# Minibinder variants against a Brachyspira HIRAN domain-containing protein

Target sequence: MNKSTKHTTYIINHEESFKRIIINRNYKTKRYYIDFFVAGYKYNDGKDLIYSLLKNEPINLVHEIANPYDRFAIAIYDKDFVRLGYVPSVISPLISYKLEDKRNRVYAIIKNVKLDAADECKIEIRVFIDIDKKKKRAV

Starting binder sequence: QVVIDLGGGPFSVPLNPNMPPAAFRAASRRFLADARAERPAFEARYMGEALDQAQRTHRRVVRARDRGDPRRLARELARLQAQRVVLALILE

This is the structural model for those sequences.
Amino acid sequence: MNKSTKHTTYIINHEESFKRIIINRNYKTKRYYIDFFVAGYKYNDGKDLIYSLLKNEPINLVHEIANPYDRFAIAIYDKDFVRLGYVPSVISPLISYKLEDKRNRVYAIIKNVKLDAADECKIEIRVFIDIDKKKKRAV
Amino acid sequence: QVVIDLGGGPFSVPLNPNMPPAAFRAASRRFLADARAERPAFEARYMGEALDQAQRTHRRVVRARDRGDPRRLARELARLQAQRVVLALILE
């Protein structure tokens, strides 16, 4: 079987060449993941806690419904609910939609922590989106 | 894992950044109308808001092009391409 017929990888380069967003999607299972760097890390209270963050730790995604500047804003919290930053605004509409759609299971982990990187590249997140094929879109 | 640079993704999104503003608006209205025919009104609301963001970004693309601001143009083109991918995946 041709391996390229089952998966598609999207690379979204935005602003800086090192701030890539990767979307890897399995067409057969509809399962995919989205990799991105936490936006606004330096601005949020999570900076001093970076030394306690471990690869593969679960993280919490919270849709900030009351955000007056971005109705899709999704805050990122560590396992102890300390804010790390935000999902990049360019992909937050997708993730907020999937969070609200009960057909989906959405969960996230810390993919990588690079203490030596610039603040905008210190914390990489992987969000998994499982789409239940038996629960097709309501029409 | 294979990494593929995007030319349009698995669903073609007909929102070409080189369109004049009127054509982009018309294409956005058609895309939303098609989404409403396929999807519940709830999902169409998310699509409509995502399309509004894409239209704002496209206006910034046009503005950056008119000013000859290559760094801003590149940034807004990358954002618009990301929004096109997002729109395709919301439909899924």

All structures and binding outcomes described here were computed, not measured.

## Round 1: V2H, E43F, E49T

Together, these mutations were expected to hurt. The binder's Glu43 had hydrogen-bonded to target Tyr97 and paired with target Arg103, whereas Phe43 only grazed the tyrosine. Thr49, in binder helix 2, still met target Phe72 but lost the salt bridge to target Arg71. The new His2 added little, so the lost polar contacts were a plausible cause.

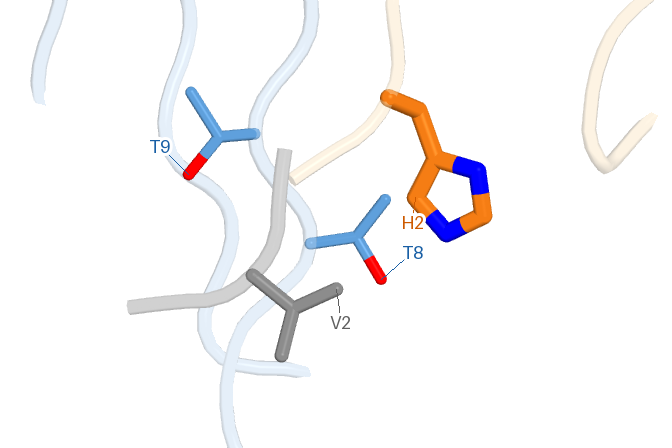
V2H near target Thr8 and Thr9, with the old binder overlaid on the new pose (old side chain gray, new orange, target residues blue). Dashes in these pictures mark polar contacts in a single prediction; the description keeps to bonds found in a majority of the models.

## Round 2: P10A, E43Y, E49W, R79Y

This set was expected to hurt badly. It removed the binder proline resting on target Tyr27 and replaced two salt-bridging glutamates and an arginine with aromatics. The variant could not be placed reliably, leaving the cause unresolved.

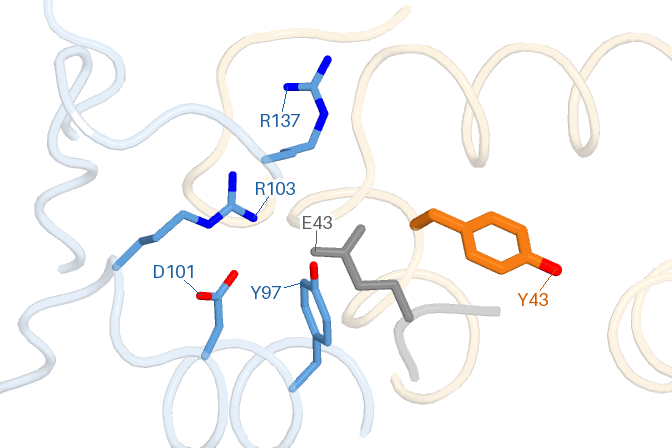
E43Y overlaid on the earlier pose, with target Tyr97, Asp101 and Arg103.

## Round 3: D5L, Y46W, A82L

The prediction was that these mutations would hurt greatly. Binder Tyr46 had lain against target Phe72, Ser96, Tyr97 and Glu100, and binder Ala82 against target Ile12. Enlarging both may have spoiled the fit, but no dependable pose emerged to show it.

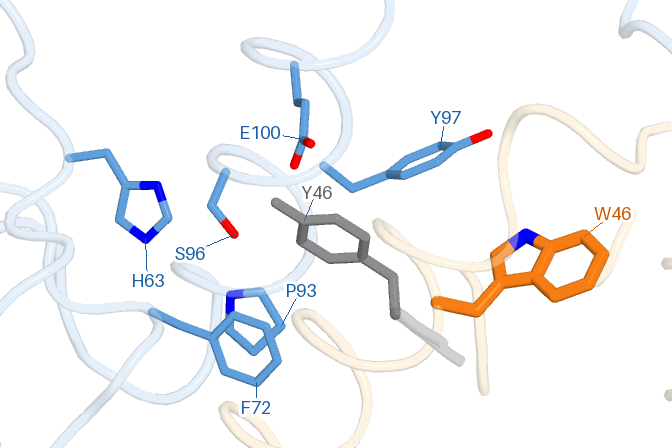
Y46W overlaid on the earlier pose, with target Phe72, Ser96, Tyr97 and Glu100.

## Round 4: I4N, E49R, L89A

These three were expected to hurt. Binder position 4 lost its backbone hydrogen bond to target Thr9, and the shortened residue 89 no longer reached target Ile23. New contacts, including a salt bridge from binder Arg49 to target Asp70, apparently did not compensate.

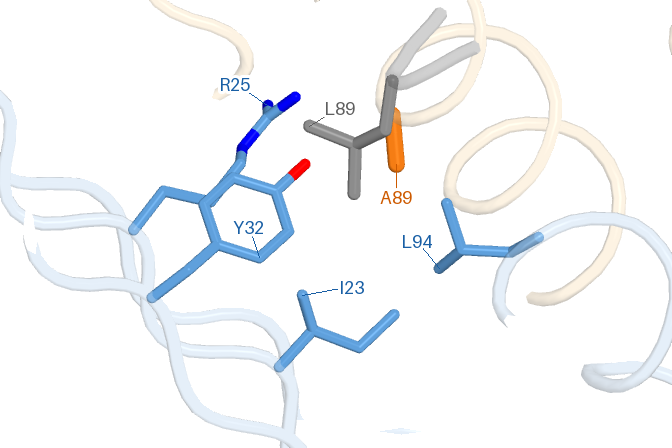
L89A beside target Ile23, Tyr32 and Leu94.

## Round 5: A82I

On its own, A82I was expected to hurt severely. A branched side chain replaced the small helix 3 alanine that touched target Ile12, and the binding pose became uncertain. The extra bulk may have fitted poorly in the starting design's arrangement.

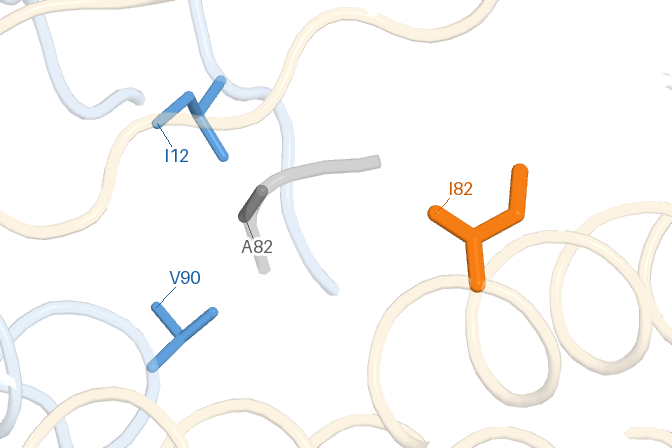
A82I overlaid on the earlier pose, with target Ile12 and Val90.

## Round 6: R39K, F42L, A78Q

Predicted binding hardly changed. Binder Leu42 preserved the phenylalanine's packing against target Tyr97 and Glu100 and also reached Asp101, suggesting that a ring was not essential. The other two positions had little or no target contact. The starting design remained the current lead.

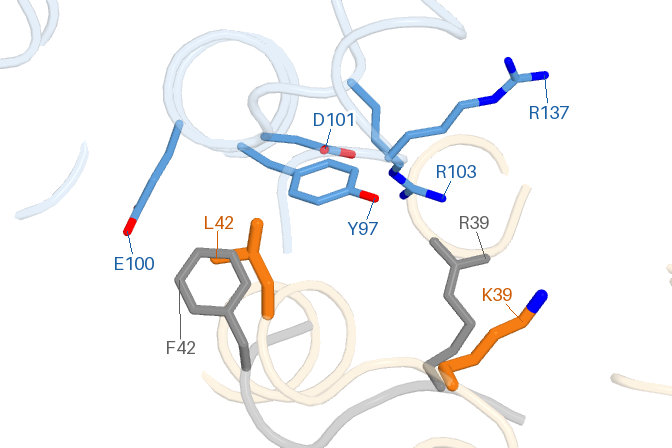
F42L and R39K with target Tyr97, Glu100, Asp101 and Arg103.

## Round 7: A82D

Aspartate here was expected to hurt greatly, and it gave no trustworthy pose. The binder's alanine had faced target Ile12, where a carboxylate would probably shed water without gaining a charged partner.

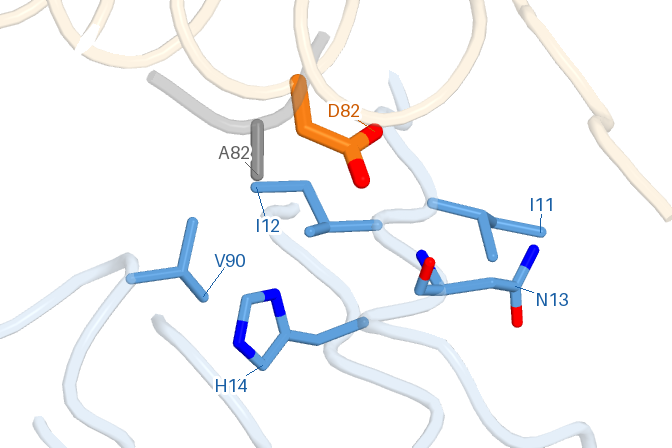
A82D near target Ile12 and Val90.

## Round 8: V3I, I4V, L89T, I90F

This combination was expected to help, and it became the current lead. In binder helix 3, Phe90 added target Pro93 to that position's contacts with Leu94 and Tyr97, while Thr89 kept target Leu94 but lost Ile23. Binder residues 3 and 4 touched the target only lightly.

Elsewhere, binder Glu49 reached target Pro93 and binder Gln53 hydrogen-bonded to the backbone of target Ser89, although two salt bridges disappeared. Broader contact along this target helix may explain the gain, but no single mutation could be credited.

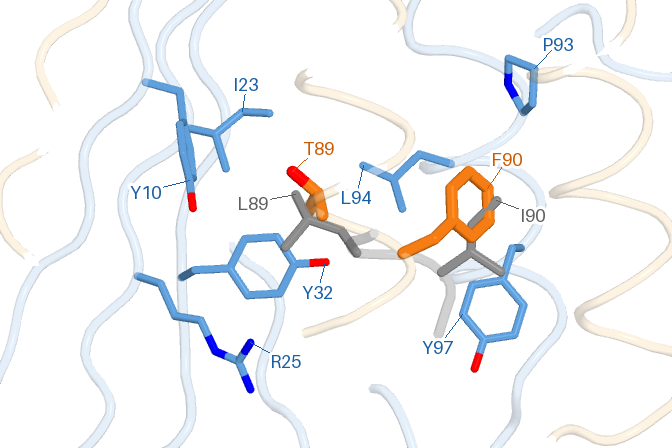
L89T and I90F with target Ile23, Pro93, Leu94 and Tyr97.

## Round 9: P21I, E49Y, Q53E, F90I

Against the new lead, these mutations were expected to hurt badly. The pose shifted, and binder Glu53 lacked the glutamine's hydrogen bond to target Ser89, perhaps because a carboxylate cannot donate one. Binder Tyr49 and Ile90 both lost target Pro93, and Ile90 also lost target Leu94, while position 21 stayed off the interface. These effects could not be separated.

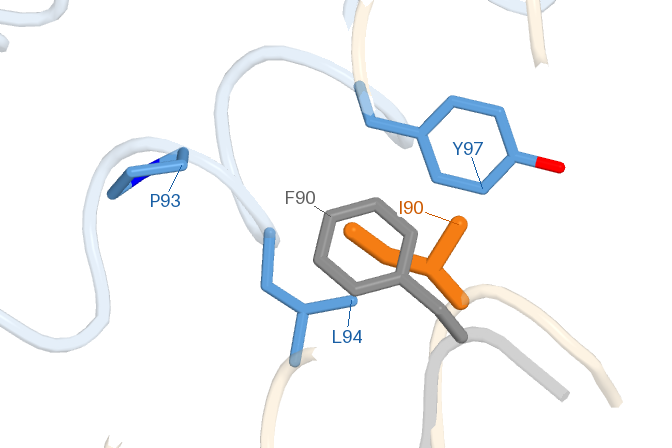
F90I beside target Pro93, Leu94 and Tyr97.

## Round 10: V2I, E43Q, E92D

These substitutions were expected to hurt. Binder Gln43 still lay against target Tyr97 but made no hydrogen bond to it. Binder Asp92 retained the salt bridge to target Arg25 and added a hydrogen bond to target Tyr32, while position 2 stayed marginal. With further gains elsewhere, the contacts did not readily explain the decline.

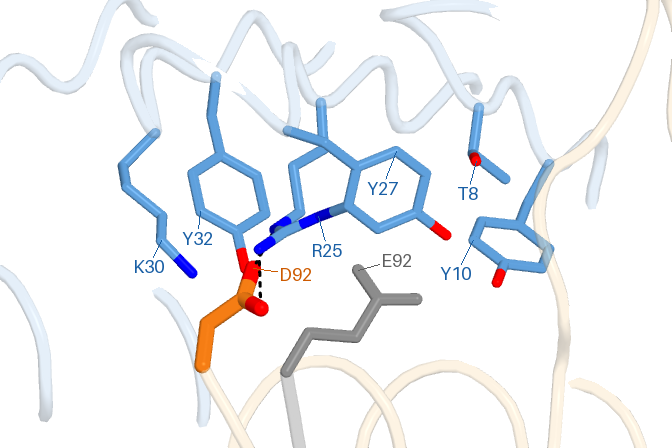
E92D near target Arg25, Tyr27 and Tyr32.

## Round 11: E43K, R45W, R75V, A82S

The four together were expected to hurt severely, and no reliable complex was modelled. E43K reversed the charge of a residue hydrogen-bonded to target Tyr97, and A82S put a hydroxyl where alanine had met the nonpolar target Ile12. Either could have contributed, since binder positions 45 and 75 had made little or no contact.

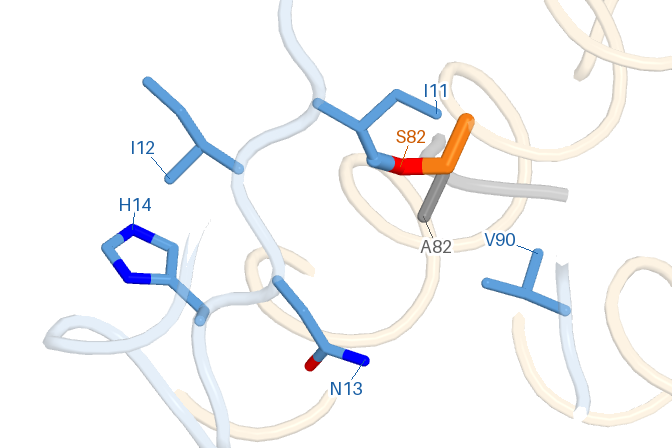
A82S near target Ile12 and Val90.

## Round 12: E43P, A82I, T89L

These mutations were expected to help, and all three passed into the current lead. In a shifted pose, binder Ile82 lay against target Ile12, Ile21 and Val90, and the restored Leu89 reached target Ile23, Tyr32 and Leu94. Binder Pro43 stayed on target Tyr97 without a hydrogen bond.

A82I alone had been strongly unfavorable in round 5. The changed sequence around it may have let helix 3 settle where isoleucine could cover a hydrophobic patch. A side chain's value can depend on the rest of the design.

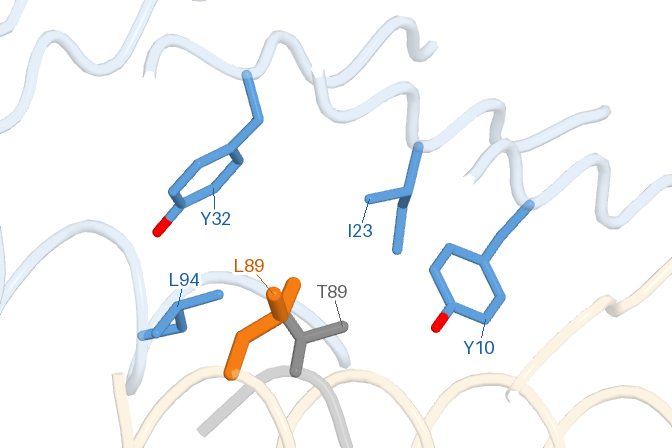
T89L with target Ile23, Tyr32 and Leu94.

## Round 13: D5L, P43Q, R79Y, E92R

This group was expected to hurt greatly. E92R replaced the binder's salt bridge to target Arg25 with two neighboring positive charges, a likely penalty. Binder Leu5, Gln43 and Tyr79 each gained contacts, with target Tyr10, Tyr97 and Phe18 respectively, but added contacts did not ensure a better design.

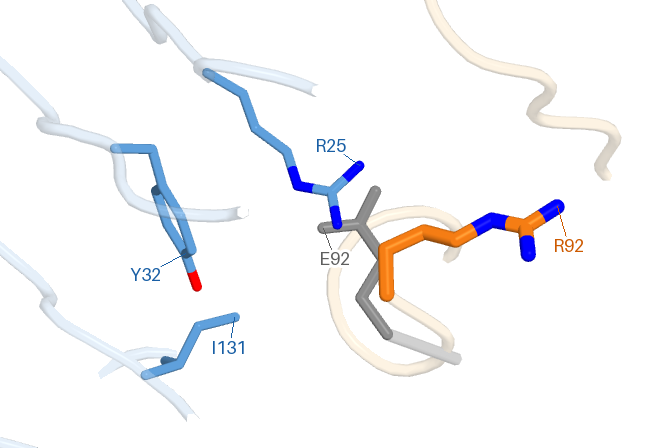
E92R beside target Arg25 and Tyr32.

## Round 14: L6I

L6I was expected to make little difference and was not kept. The binder's leucine had rested on target Tyr10, which isoleucine merely brushed, suggesting that this loop contact contributed little.

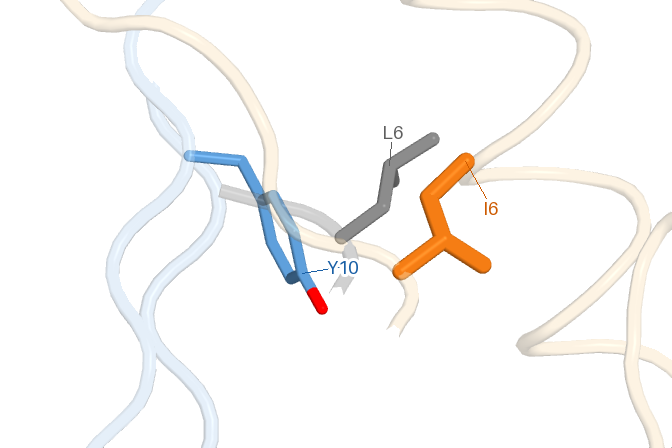
L6I beside target Tyr10.

## Round 15: R39Y

The prediction for R39Y was essentially neutral, so the current lead stood. Tyrosine removed a positive binder charge near target Arg103 and leaned on target Arg137, but neither change appeared to matter much.

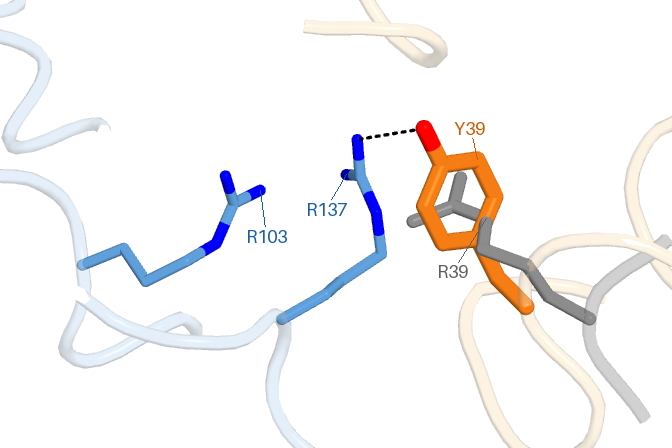
R39Y with target Arg103 and Arg137.

## Round 16: E49D, R79Y, Q81L

These changes were expected to hurt badly. Binder Glu49 had contacted target Phe72 and Pro93, which a shorter aspartate might reach less well. Binder Arg79 had skimmed target Val90, and position 81 had no steady partner. Without a credible pose, the cause stayed open.

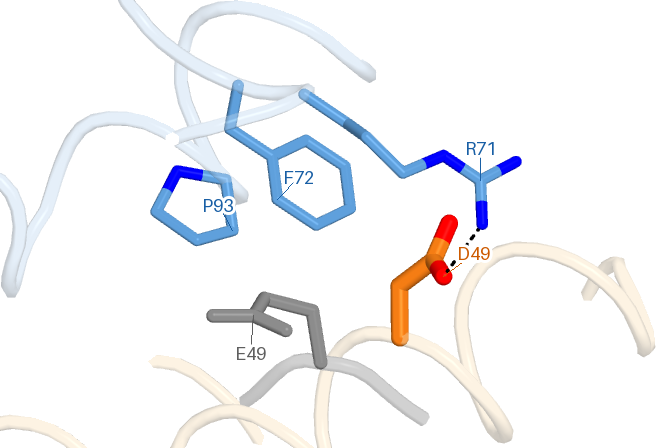
E49D near target Arg71, Phe72 and Pro93.

## Round 17: F90I

Alone, F90I was expected to help, and this variant became the current lead. Isoleucine met the same target residues as phenylalanine: Pro93, Leu94 and Tyr97. Binder Arg79 also gained a hydrogen bond to target Ser89, so the smaller side chain may have seated helix 3 better in this background. The combined mutations of rounds 8 and 9 had thus been a poor guide to this position.

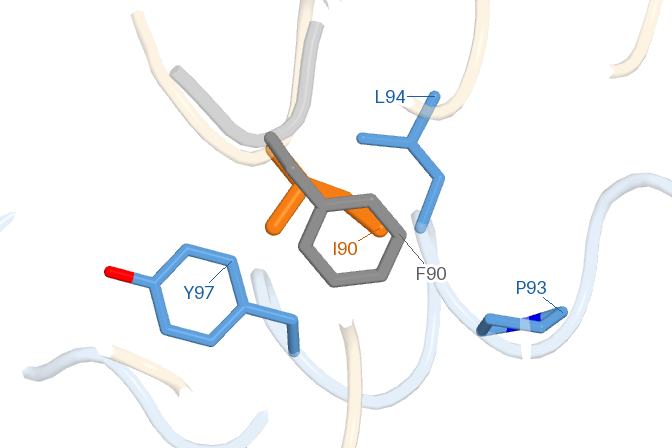
F90I with target Pro93, Leu94 and Tyr97.

## Round 18: A41W, Y46L, Q81L, I82D

This set was expected to hurt severely, and it left the pose undetermined. Y46L removed the binder ring that spanned target Phe72 and Tyr97, along with its hydrogen bond to target Glu100. I82D put a charge where isoleucine had met target Val90, echoing round 7. Both were likelier causes than the mutations at 41 and 81, positions without steady contacts.

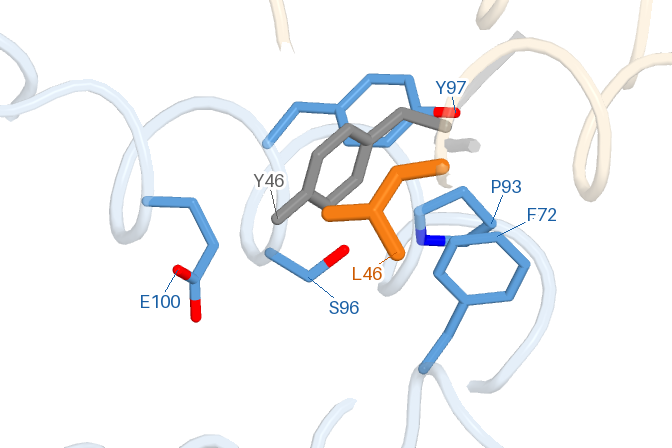
Y46L among target Phe72, Ser96, Tyr97 and Glu100.

## Round 19: Q1E, V2I, E49R

These mutations were expected neither to help nor to hurt appreciably, and they were not kept. Binder Arg49 turned a like-charge approach to target Asp70 into a salt bridge while staying on target Phe72 and Pro93. The binder's first two residues made only glancing contact. Any benefit from the new charge pair was apparently small or offset.

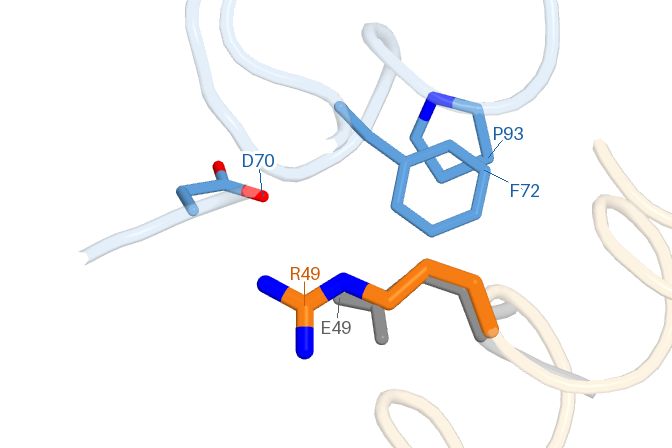
E49R with target Asp70, Phe72 and Pro93.

## The final design

The best design came from round 17 and was predicted to bind far better than the start. It carried V3I, I4V, E43P and A82I, with positions 89 and 90 back at their starting residues.

Final binder sequence: QVIVDLGGGPFSVPLNPNMPPAAFRAASRRFLADARAERPAFPARYMGEALDQAQRTHRRVVRARDRGDPRRLARELARLQIQRVVLALILE

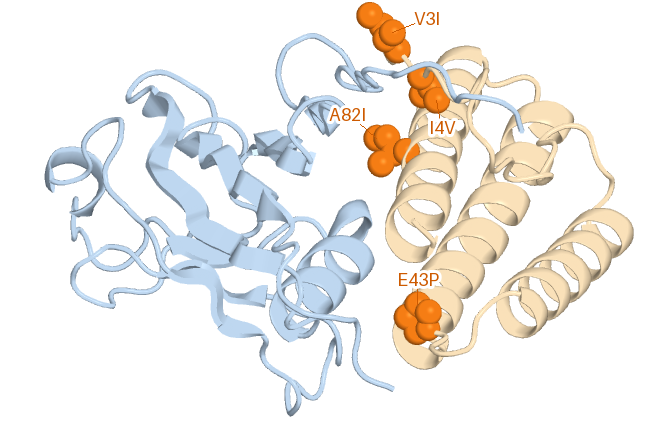
The final complex, with the target pale blue, the binder pale orange and side chains that differ from the start as orange spheres.

## What this target wants from a binder

The predictions favored an aliphatic face on binder helix 3. Its Ile82, Val86, Leu89 and Ile90 together covered target Val90, Ile91, Pro93, Leu94 and Tyr97. Isoleucine beat phenylalanine at 90 in the only direct comparison, whereas isoleucine at 82 was favored only alongside other changes and a shifted pose.

On binder helix 2, the favored designs kept the aromatic Tyr46 against target Phe72 and Tyr97, and Gln53 hydrogen-bonded to the backbone of target Ser89. They also kept the binder's acidic Glu92 opposite target Arg25. Binder positions 6, 39 and 42 tolerated the substitutions tried, and 49 accepted either glutamate or arginine.

The clearest thing to avoid in the binder was aspartate at 82. The predictions also disfavored variants that replaced Tyr46 or carried Q53E, R79Y or E92R, although those changes were only tested in combination with others.